# Antibody design against a Bacillaceae YqzH family protein

This site on the YqzH family protein from Bacillaceae posed a mixed chemical problem. Aromatic side chains, which favor burial, lay among acidic ones, which are costly to bury without a polar partner. An antibody Fv had to accommodate both. All structures and binding effects described here were computed, not measured.

Target sequence: MDHTFLAKLIAQVSKSYTHGETLPLTNEEEQQLIHTIREQQRAEPTSDLIDIIHDVVYRFFTDQPD

Starting Fv: VH: QVQLVQSGAEVKKPGSSVKVSCKASGGTYSNILISWVRQAPGQGLEWMGWITIKRGFPNYAQKFQGRVIITADESSNTAYMELNSLKSEDTAVYYCAKIAVERSPERPGGYHEWLDIWGQGTMVTVSS VL: DIVLTQTPLSLPVSLGDQASISCRSSQSLLHSNGNTYLHWYLQKPGQSPKLLIYKVSNRYSGVPDRFSGSGSGTDFTLKISRVEAEDLGVYFCSQLNLYTPQTFGAGTKLELK

Predicted complex (target, then binder):
């Protein structure tokens, strides 16, 4: 999966948590989210990618465990 | 069971600021989400914003954007709500409440949320 | 923002009566993830609100079975099969979704005739 594509989707999904403001993720946080998304997709190959992105972003912003 | 204990009542003059604390105790604290809600005398409930204690990134109601600052201190398990430029219409009881989260197993991202535990409330009176 | 409209705003009862409170939402509360974000709270005089029913119909721990919730989409109902003195107070419906502003109904005051 393309890194730039995932980063764009993460930023778009994250807008719900920032009231449309600039995404506050550091480069390190973005890389960690992309890594987590790729790992979860490998573990759940039949799940839709957009659902996985929503799940990972939700857990990041709400401090929910994996 | 988690308990939320808030700071005591305050009397403030117009134009000043107030900072209310909400300490979480009793139970496991790794993933505590706090919502702030106020209630003016004889009126209903009005949401102000939410925060996680661990992450510390707040989400604000649009009405309060620019006047409210919500923060957290993970080491003390305490959330704070600061309201600036106080007016008489800010006279209210200010509540913190814990956001309960349940993950549904049907698909990724299936979360359910509700307010399960409320603090005792903090009366803030703004008068000249 | 989602507007929640409660009816009635005041509900006078005698003890032992059945009571019914309506909450109507300006848009569907069914989220794309299959969940419905409608909850009920009771606020007794001088107290903070307390959770009564979550996710339309689930009674919170310690809530008596005389309380029941139902509904779907935009129309929701809280019922009390036999009102007791401890049930008096103001009932609020609420929707909570971390993607949108949290909102509350204006409240229904359950009071003695």

Numbering is sequential along each chain. Antibody residues carry VH or VL, and unprefixed residues belong to the target.

## CDR-L3, CDR-H1 and their neighbors

Trial 1 combined VH V101->L in CDR-H3 with VL Y99->I in CDR-L3. The valine had rested against Y58 and Q64, and the tyrosine against Y17. The prediction placed the pair below the starting design. Neither new side chain could be positioned reliably, so the cause remained open.

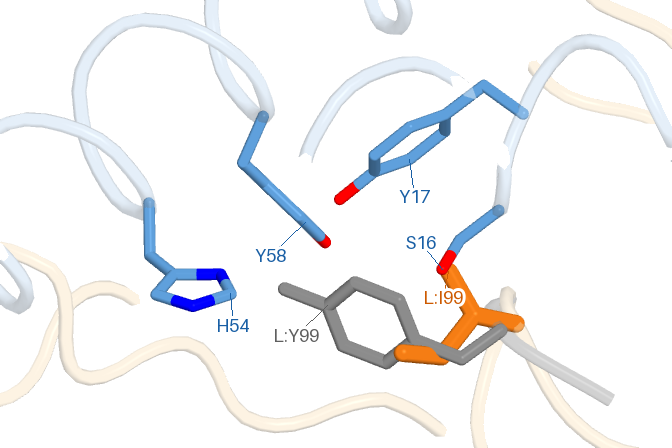
VL Y99->I is shown near S16, Y17, H54 and Y58, with the old side chain gray, the new one orange and target residues blue. Only one of the repeated predictions is pictured each time, with dashes for its possible hydrogen bonds; a bond that most other predictions lack is treated as absent in the text.

Trial 2 made VH N31->F in CDR-H1, where the asparagine had touched D63. Modeled binding moved downward from the start. The phenylalanine reached both D63 and P65, but a nonpolar ring was probably a poorer neighbor for the carboxylate than an amide.

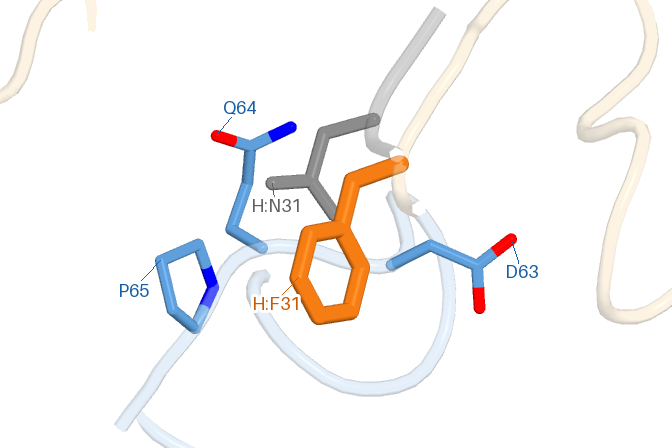
VH N31->F is shown with target D63, Q64 and P65.

Trial 3 made VL Y99->P, replacing the ring that lay against Y17. Predicted binding improved, and this variant became the current lead. Proline contacted both S16 and Y17, while VH Y111 gained packing against R59 and VL L98 lost its packing against Y58. The compact, rigid residue may have settled CDR-L3 against the target helix.

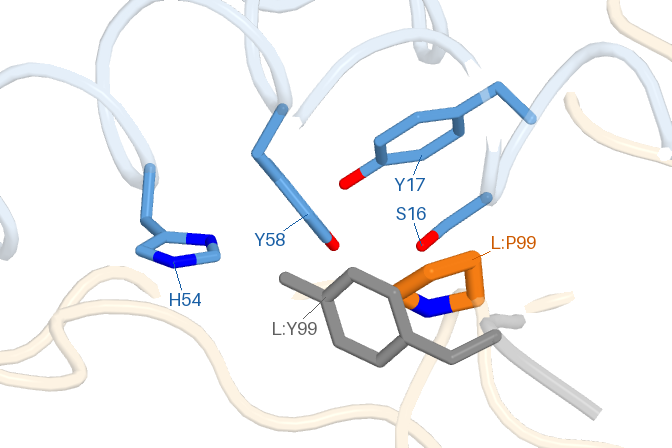
VL Y99->P is shown with target S16, Y17, H54 and Y58.

Trial 4 paired VH L33->H in CDR-H1 with VH V101->Y, at positions touching T62 and Q64 respectively. The pair was expected to weaken the complex greatly. No dependable binding geometry emerged. Added polarity at the first position or bulk at the second could have been responsible.

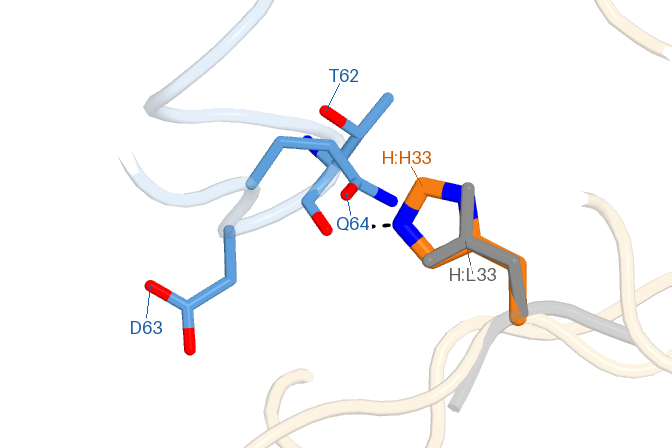
VH L33->H is shown with target T62, D63 and Q64.

Trial 5 combined VH L33->M with VH W50->L in CDR-H2. Both original residues had contacted T62, and the tryptophan also met Y17. When modeled, the complex was strongly destabilized. Methionine still reached T62, but the new leucine only grazed F61. Loss of the broad indole surface was a plausible cause, though it was not tested alone.

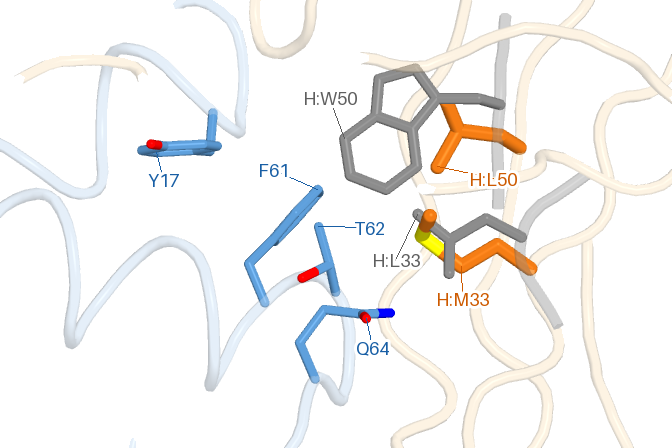
VH L33->M and VH W50->L are shown with target Y17, F61, T62 and Q64.

## Polar contacts and the interface periphery

Trial 6 introduced VH R55->N in CDR-H2, with VH G109->S, VH Y111->W and VH E113->Y in CDR-H3. The arginine had formed a salt bridge with D63, and the glycine had skimmed D55. The tyrosine had lain against Y58 and R59, and the glutamate had hydrogen-bonded to Y58. The computed call was that binding fell sharply. With no trustworthy placement of the antibody, the loss could not be traced to one mutation.

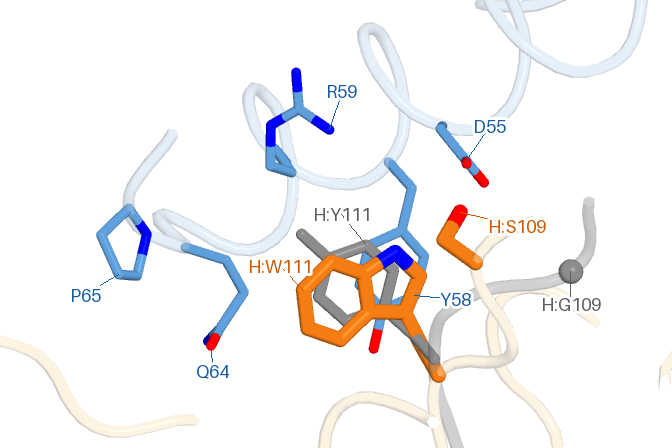
VH Y111->W and VH G109->S are overlaid on the earlier pose near target D55, Y58 and R59.

Trial 7 paired VH P58->T in CDR-H2 with VL T36->N in CDR-L1. The proline had brushed Y17, and the light-chain threonine had no persistent target contact. Modeling placed the variant above the current lead, and both mutations were carried forward. Neither added a direct contact, but VH F57 gained packing against Y17 and VH Y111 a hydrogen bond to R59, while some contacts with D63 lapsed. The benefit may have come indirectly, through loop shape.

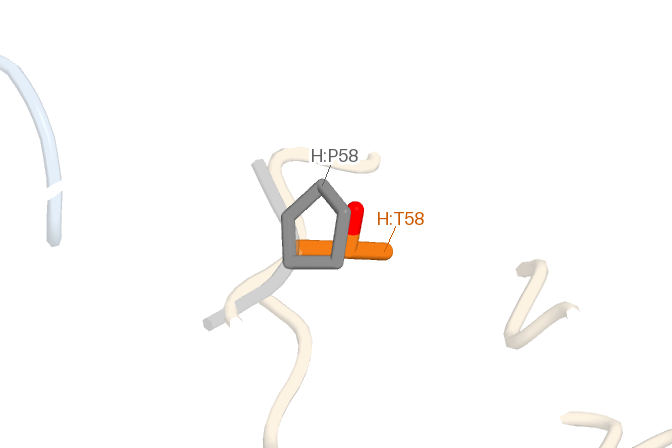
VH P58->T is shown, with no target residue near enough to draw.

Trial 8 made VL L96->N at a CDR-L3 position with no lasting target contact. Predicted binding moved steeply downward, and the binding geometry became uncertain. Direct contacts did not explain this, but the leucine may have supported the loops from within the Fv.

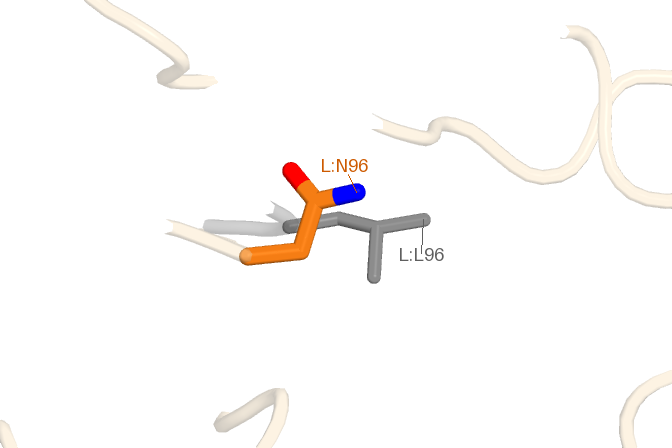
VL L96->N is overlaid on the earlier pose, with no target residue in drawing range.

## CDR-H2 and CDR-H3 across the aromatic surface

Trial 9 combined VH F57->A, VH N59->T, VH Y111->D and VL P99->M. In CDR-H2, the phenylalanine had covered Y17, T18 and F61, and the asparagine had hydrogen-bonded to H19 and the Y17 backbone. The tyrosine had spanned D55, Y58 and R59, and the proline S16 and Y17. Computed binding was severely impaired. The antibody shifted, and although the aspartate formed a salt bridge with R59, the asparagine's hydrogen bonds were gone. The new ion pair apparently could not offset the wider disruption.

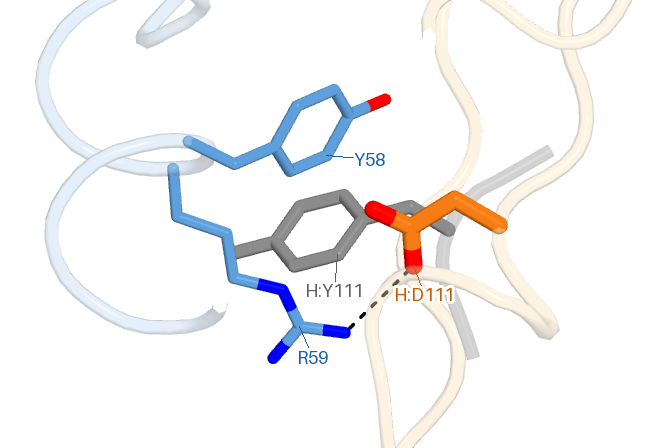
VH Y111->D is shown near target Y58 and R59, with the old binder overlaid on the new pose.

Trial 10 made VH R107->Y in CDR-H3. This arginine had paired with D51 in the starting design but had no stable partner in the current lead. The mutation was expected to weaken the complex. Tyrosine found no partner either, so the cost may have been lost long-range attraction to the acidic surface.

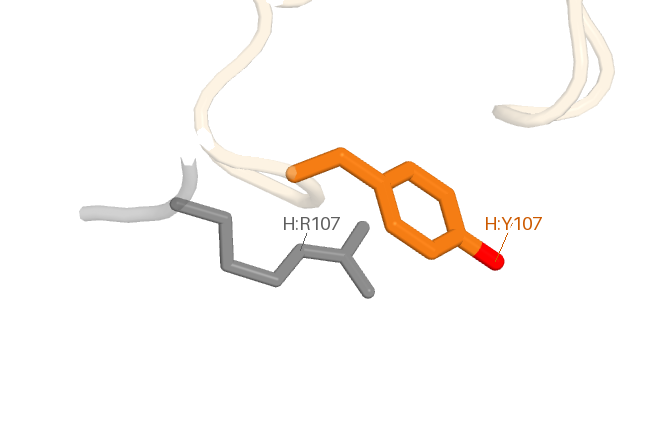
VH R107->Y is shown, with no target residue close enough to appear.

Trial 11 made VH Y111->E alone, replacing a residue that lay across D55, Y58 and R59 and hydrogen-bonded to R59. The modeled complex was greatly destabilized and had no reliable arrangement. Glutamate probably both sacrificed ring packing and brought a repelling charge toward D55.

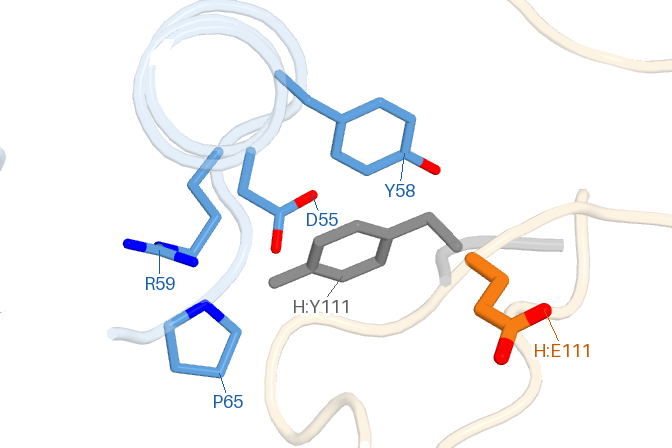
VH Y111->E is overlaid on the earlier pose near target D55, Y58, R59 and P65.

Trial 12 introduced VH F57->L, VH V101->L, VH R107->L and VH G110->L. The phenylalanine had contacted Y17, T18 and F61, and the valine Y58 and Q64. The arginine had no steady partner, and the glycine had grazed D55. The prediction was for much weaker binding. VH L101 kept the valine's partners, but VH L57 retained only F61, and neighboring hydrogen bonds to Y17 and H19 disappeared. Loosening at that edge probably contributed.

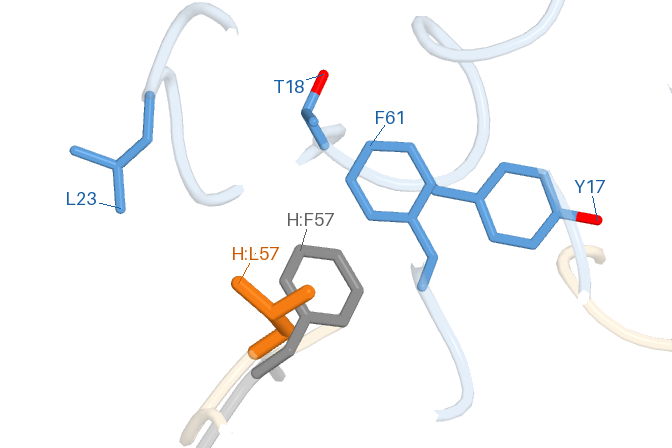
VH F57->L is shown with target Y17, T18, L23 and F61.

Trial 13 paired VH T58->I, at a glancing contact with Y17, with VH Y111->R, over D55, Y58 and R59. The calculation placed it far below the current lead. Isoleucine still only brushed Y17, arginine kept just Y58, and VH F57 lost its packing against Y17. Positive charge seemed no substitute for the ring, although the isoleucine may have shared the blame.

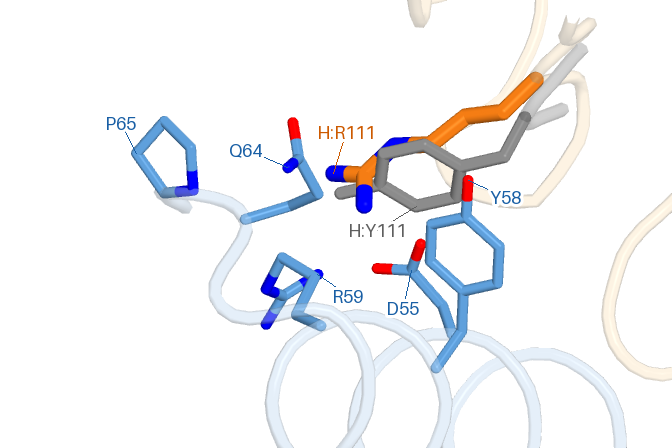
VH Y111->R is shown with target D55, Y58, R59, Q64 and P65.

## CDR-H2 from target D63 to H19

Trial 14 made VH R55->D. The arginine had hydrogen-bonded to the F60 backbone and held D63 through packing, a backbone hydrogen bond and a salt bridge. Modeled binding moved far downward. Aspartate scarcely reached D63, and nearby contacts with Y17 were lost. Repulsion between the carboxylates was the likely reason.

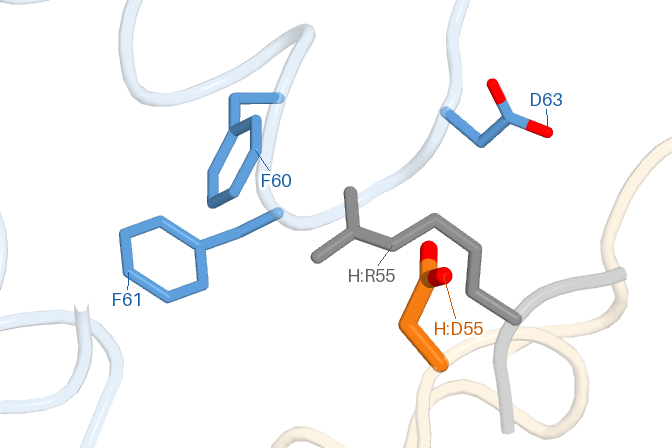
VH R55->D is shown with target F60, F61 and D63.

Trial 15 combined VH T58->V, VH N59->F, VH Y111->P and VL L98->I. The threonine had lightly touched Y17, and the leucine Y58 and T62. The asparagine had hydrogen-bonded to Y17 and H19, and the tyrosine had covered D55, Y58 and R59. Predicted binding was heavily impaired. Every new residue found a contact, but the antibody shifted, separating VH T52 from D63, and the proline did not reach R59. The new packing apparently failed to repay the lost polar interactions.

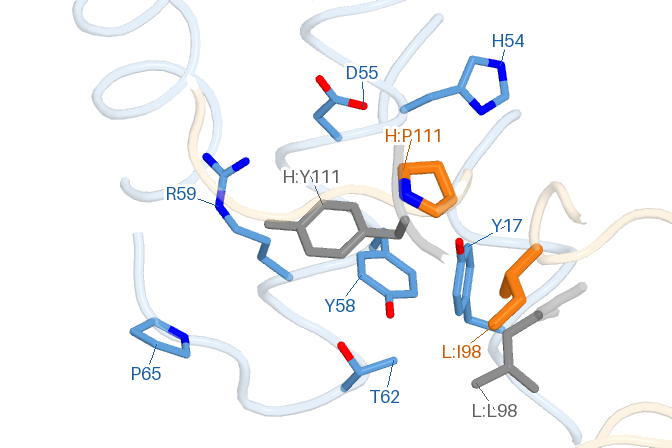
VH Y111->P and VL L98->I are shown with target residues including Y17, D55, Y58 and R59.

Trial 16 introduced VH Y29->F, VH R55->K, VH G110->V and VL N33->D. The arginine had engaged F60 and D63, and the glycine had skimmed D55. The other two, in CDR-H1 and CDR-L1, had no regular target contact. The set was expected to strengthen the complex and became the current lead. Lysine preserved the D63 salt bridge and the hydrogen bond to the F60 backbone, while the other new residues made no steady contact. VH R107 regained its salt bridge with D51, and VH Y111 its hydrogen bond to D55. CDR-H3 may have been better seated, but no single mutation could be credited.

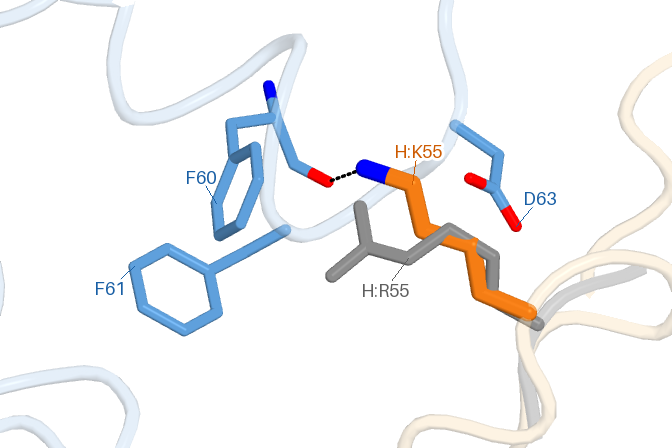
VH R55->K is shown with target F60, F61 and D63.

Trial 17 combined VH F57->W, VH N59->S, VH R107->S and VH G109->Y. The phenylalanine had contacted Y17 and F61, the asparagine the Y17 backbone, and the arginine D51. The glycine had brushed D51, H54 and D55. The computed call was a large drop in binding. Tryptophan reached E29, F60 and F61, VH S59 hydrogen-bonded to H19, and tyrosine lay against D51 and D55. However, the salt bridges to D51 and D63 vanished, as did these positions' contacts with Y17, probably outweighing the gains.

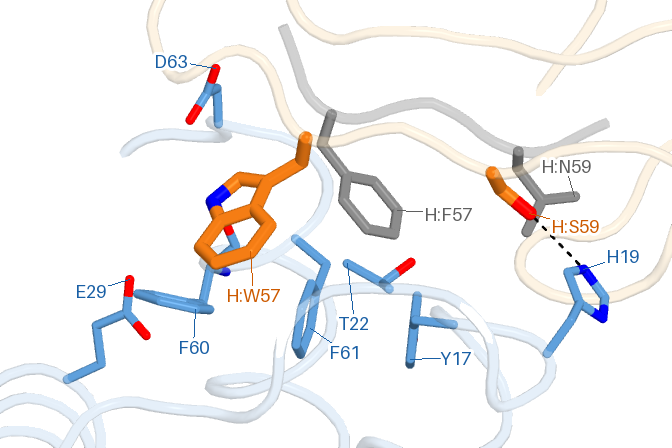
VH F57->W and VH N59->S are shown with target residues including Y17, H19, E29, F60 and F61.

## The whole interface

The best design came from trial 16, with predicted binding far better than the start and a confidently modeled interface. It carried VH Y29->F, VH R55->K, VH P58->T, VH G110->V, VL N33->D, VL T36->N and VL Y99->P.

Final Fv: VH: QVQLVQSGAEVKKPGSSVKVSCKASGGTFSNILISWVRQAPGQGLEWMGWITIKKGFTNYAQKFQGRVIITADESSNTAYMELNSLKSEDTAVYYCAKIAVERSPERPGVYHEWLDIWGQGTMVTVSS VL: DIVLTQTPLSLPVSLGDQASISCRSSQSLLHSDGNNYLHWYLQKPGQSPKLLIYKVSNRYSGVPDRFSGSGSGTDFTLKISRVEAEDLGVYFCSQLNLPTPQTFGAGTKLELK

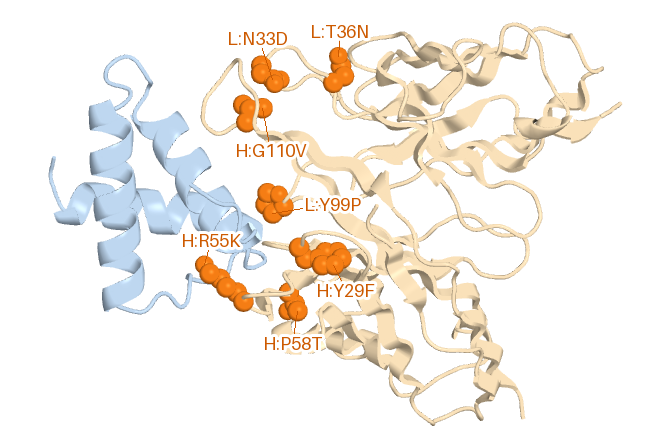
The final complex is shown with the target pale blue, the binder pale orange and side chains that differ from the start as orange spheres.

The predictions favored positive charges facing the target's acids: lysine or arginine at VH 55 for D63, and arginine at VH 107 for D51. VH R103 paired with D55 but was never varied, nor was VH T52, which hydrogen-bonded to D63. Tyrosine was preferred at VH 111, where it combined packing across D55, Y58 and R59 with hydrogen bonding. Proline outperformed tyrosine at VL 99 beside S16 and Y17, and asparagine outperformed phenylalanine at VH 31 beside D63.

Combined mutations gave less direct support for keeping the hydrophobic side chains of VH L33, VH W50, VH F57 and VH V101, and the hydrogen bonds from VH N59 to Y17 and VH E113 to Y58. The predictions disfavored acids at VH 55 or VH 111, extra bulk gained at the expense of salt bridges, and a polar replacement for VL L96, which mattered despite having no steady contact with the target.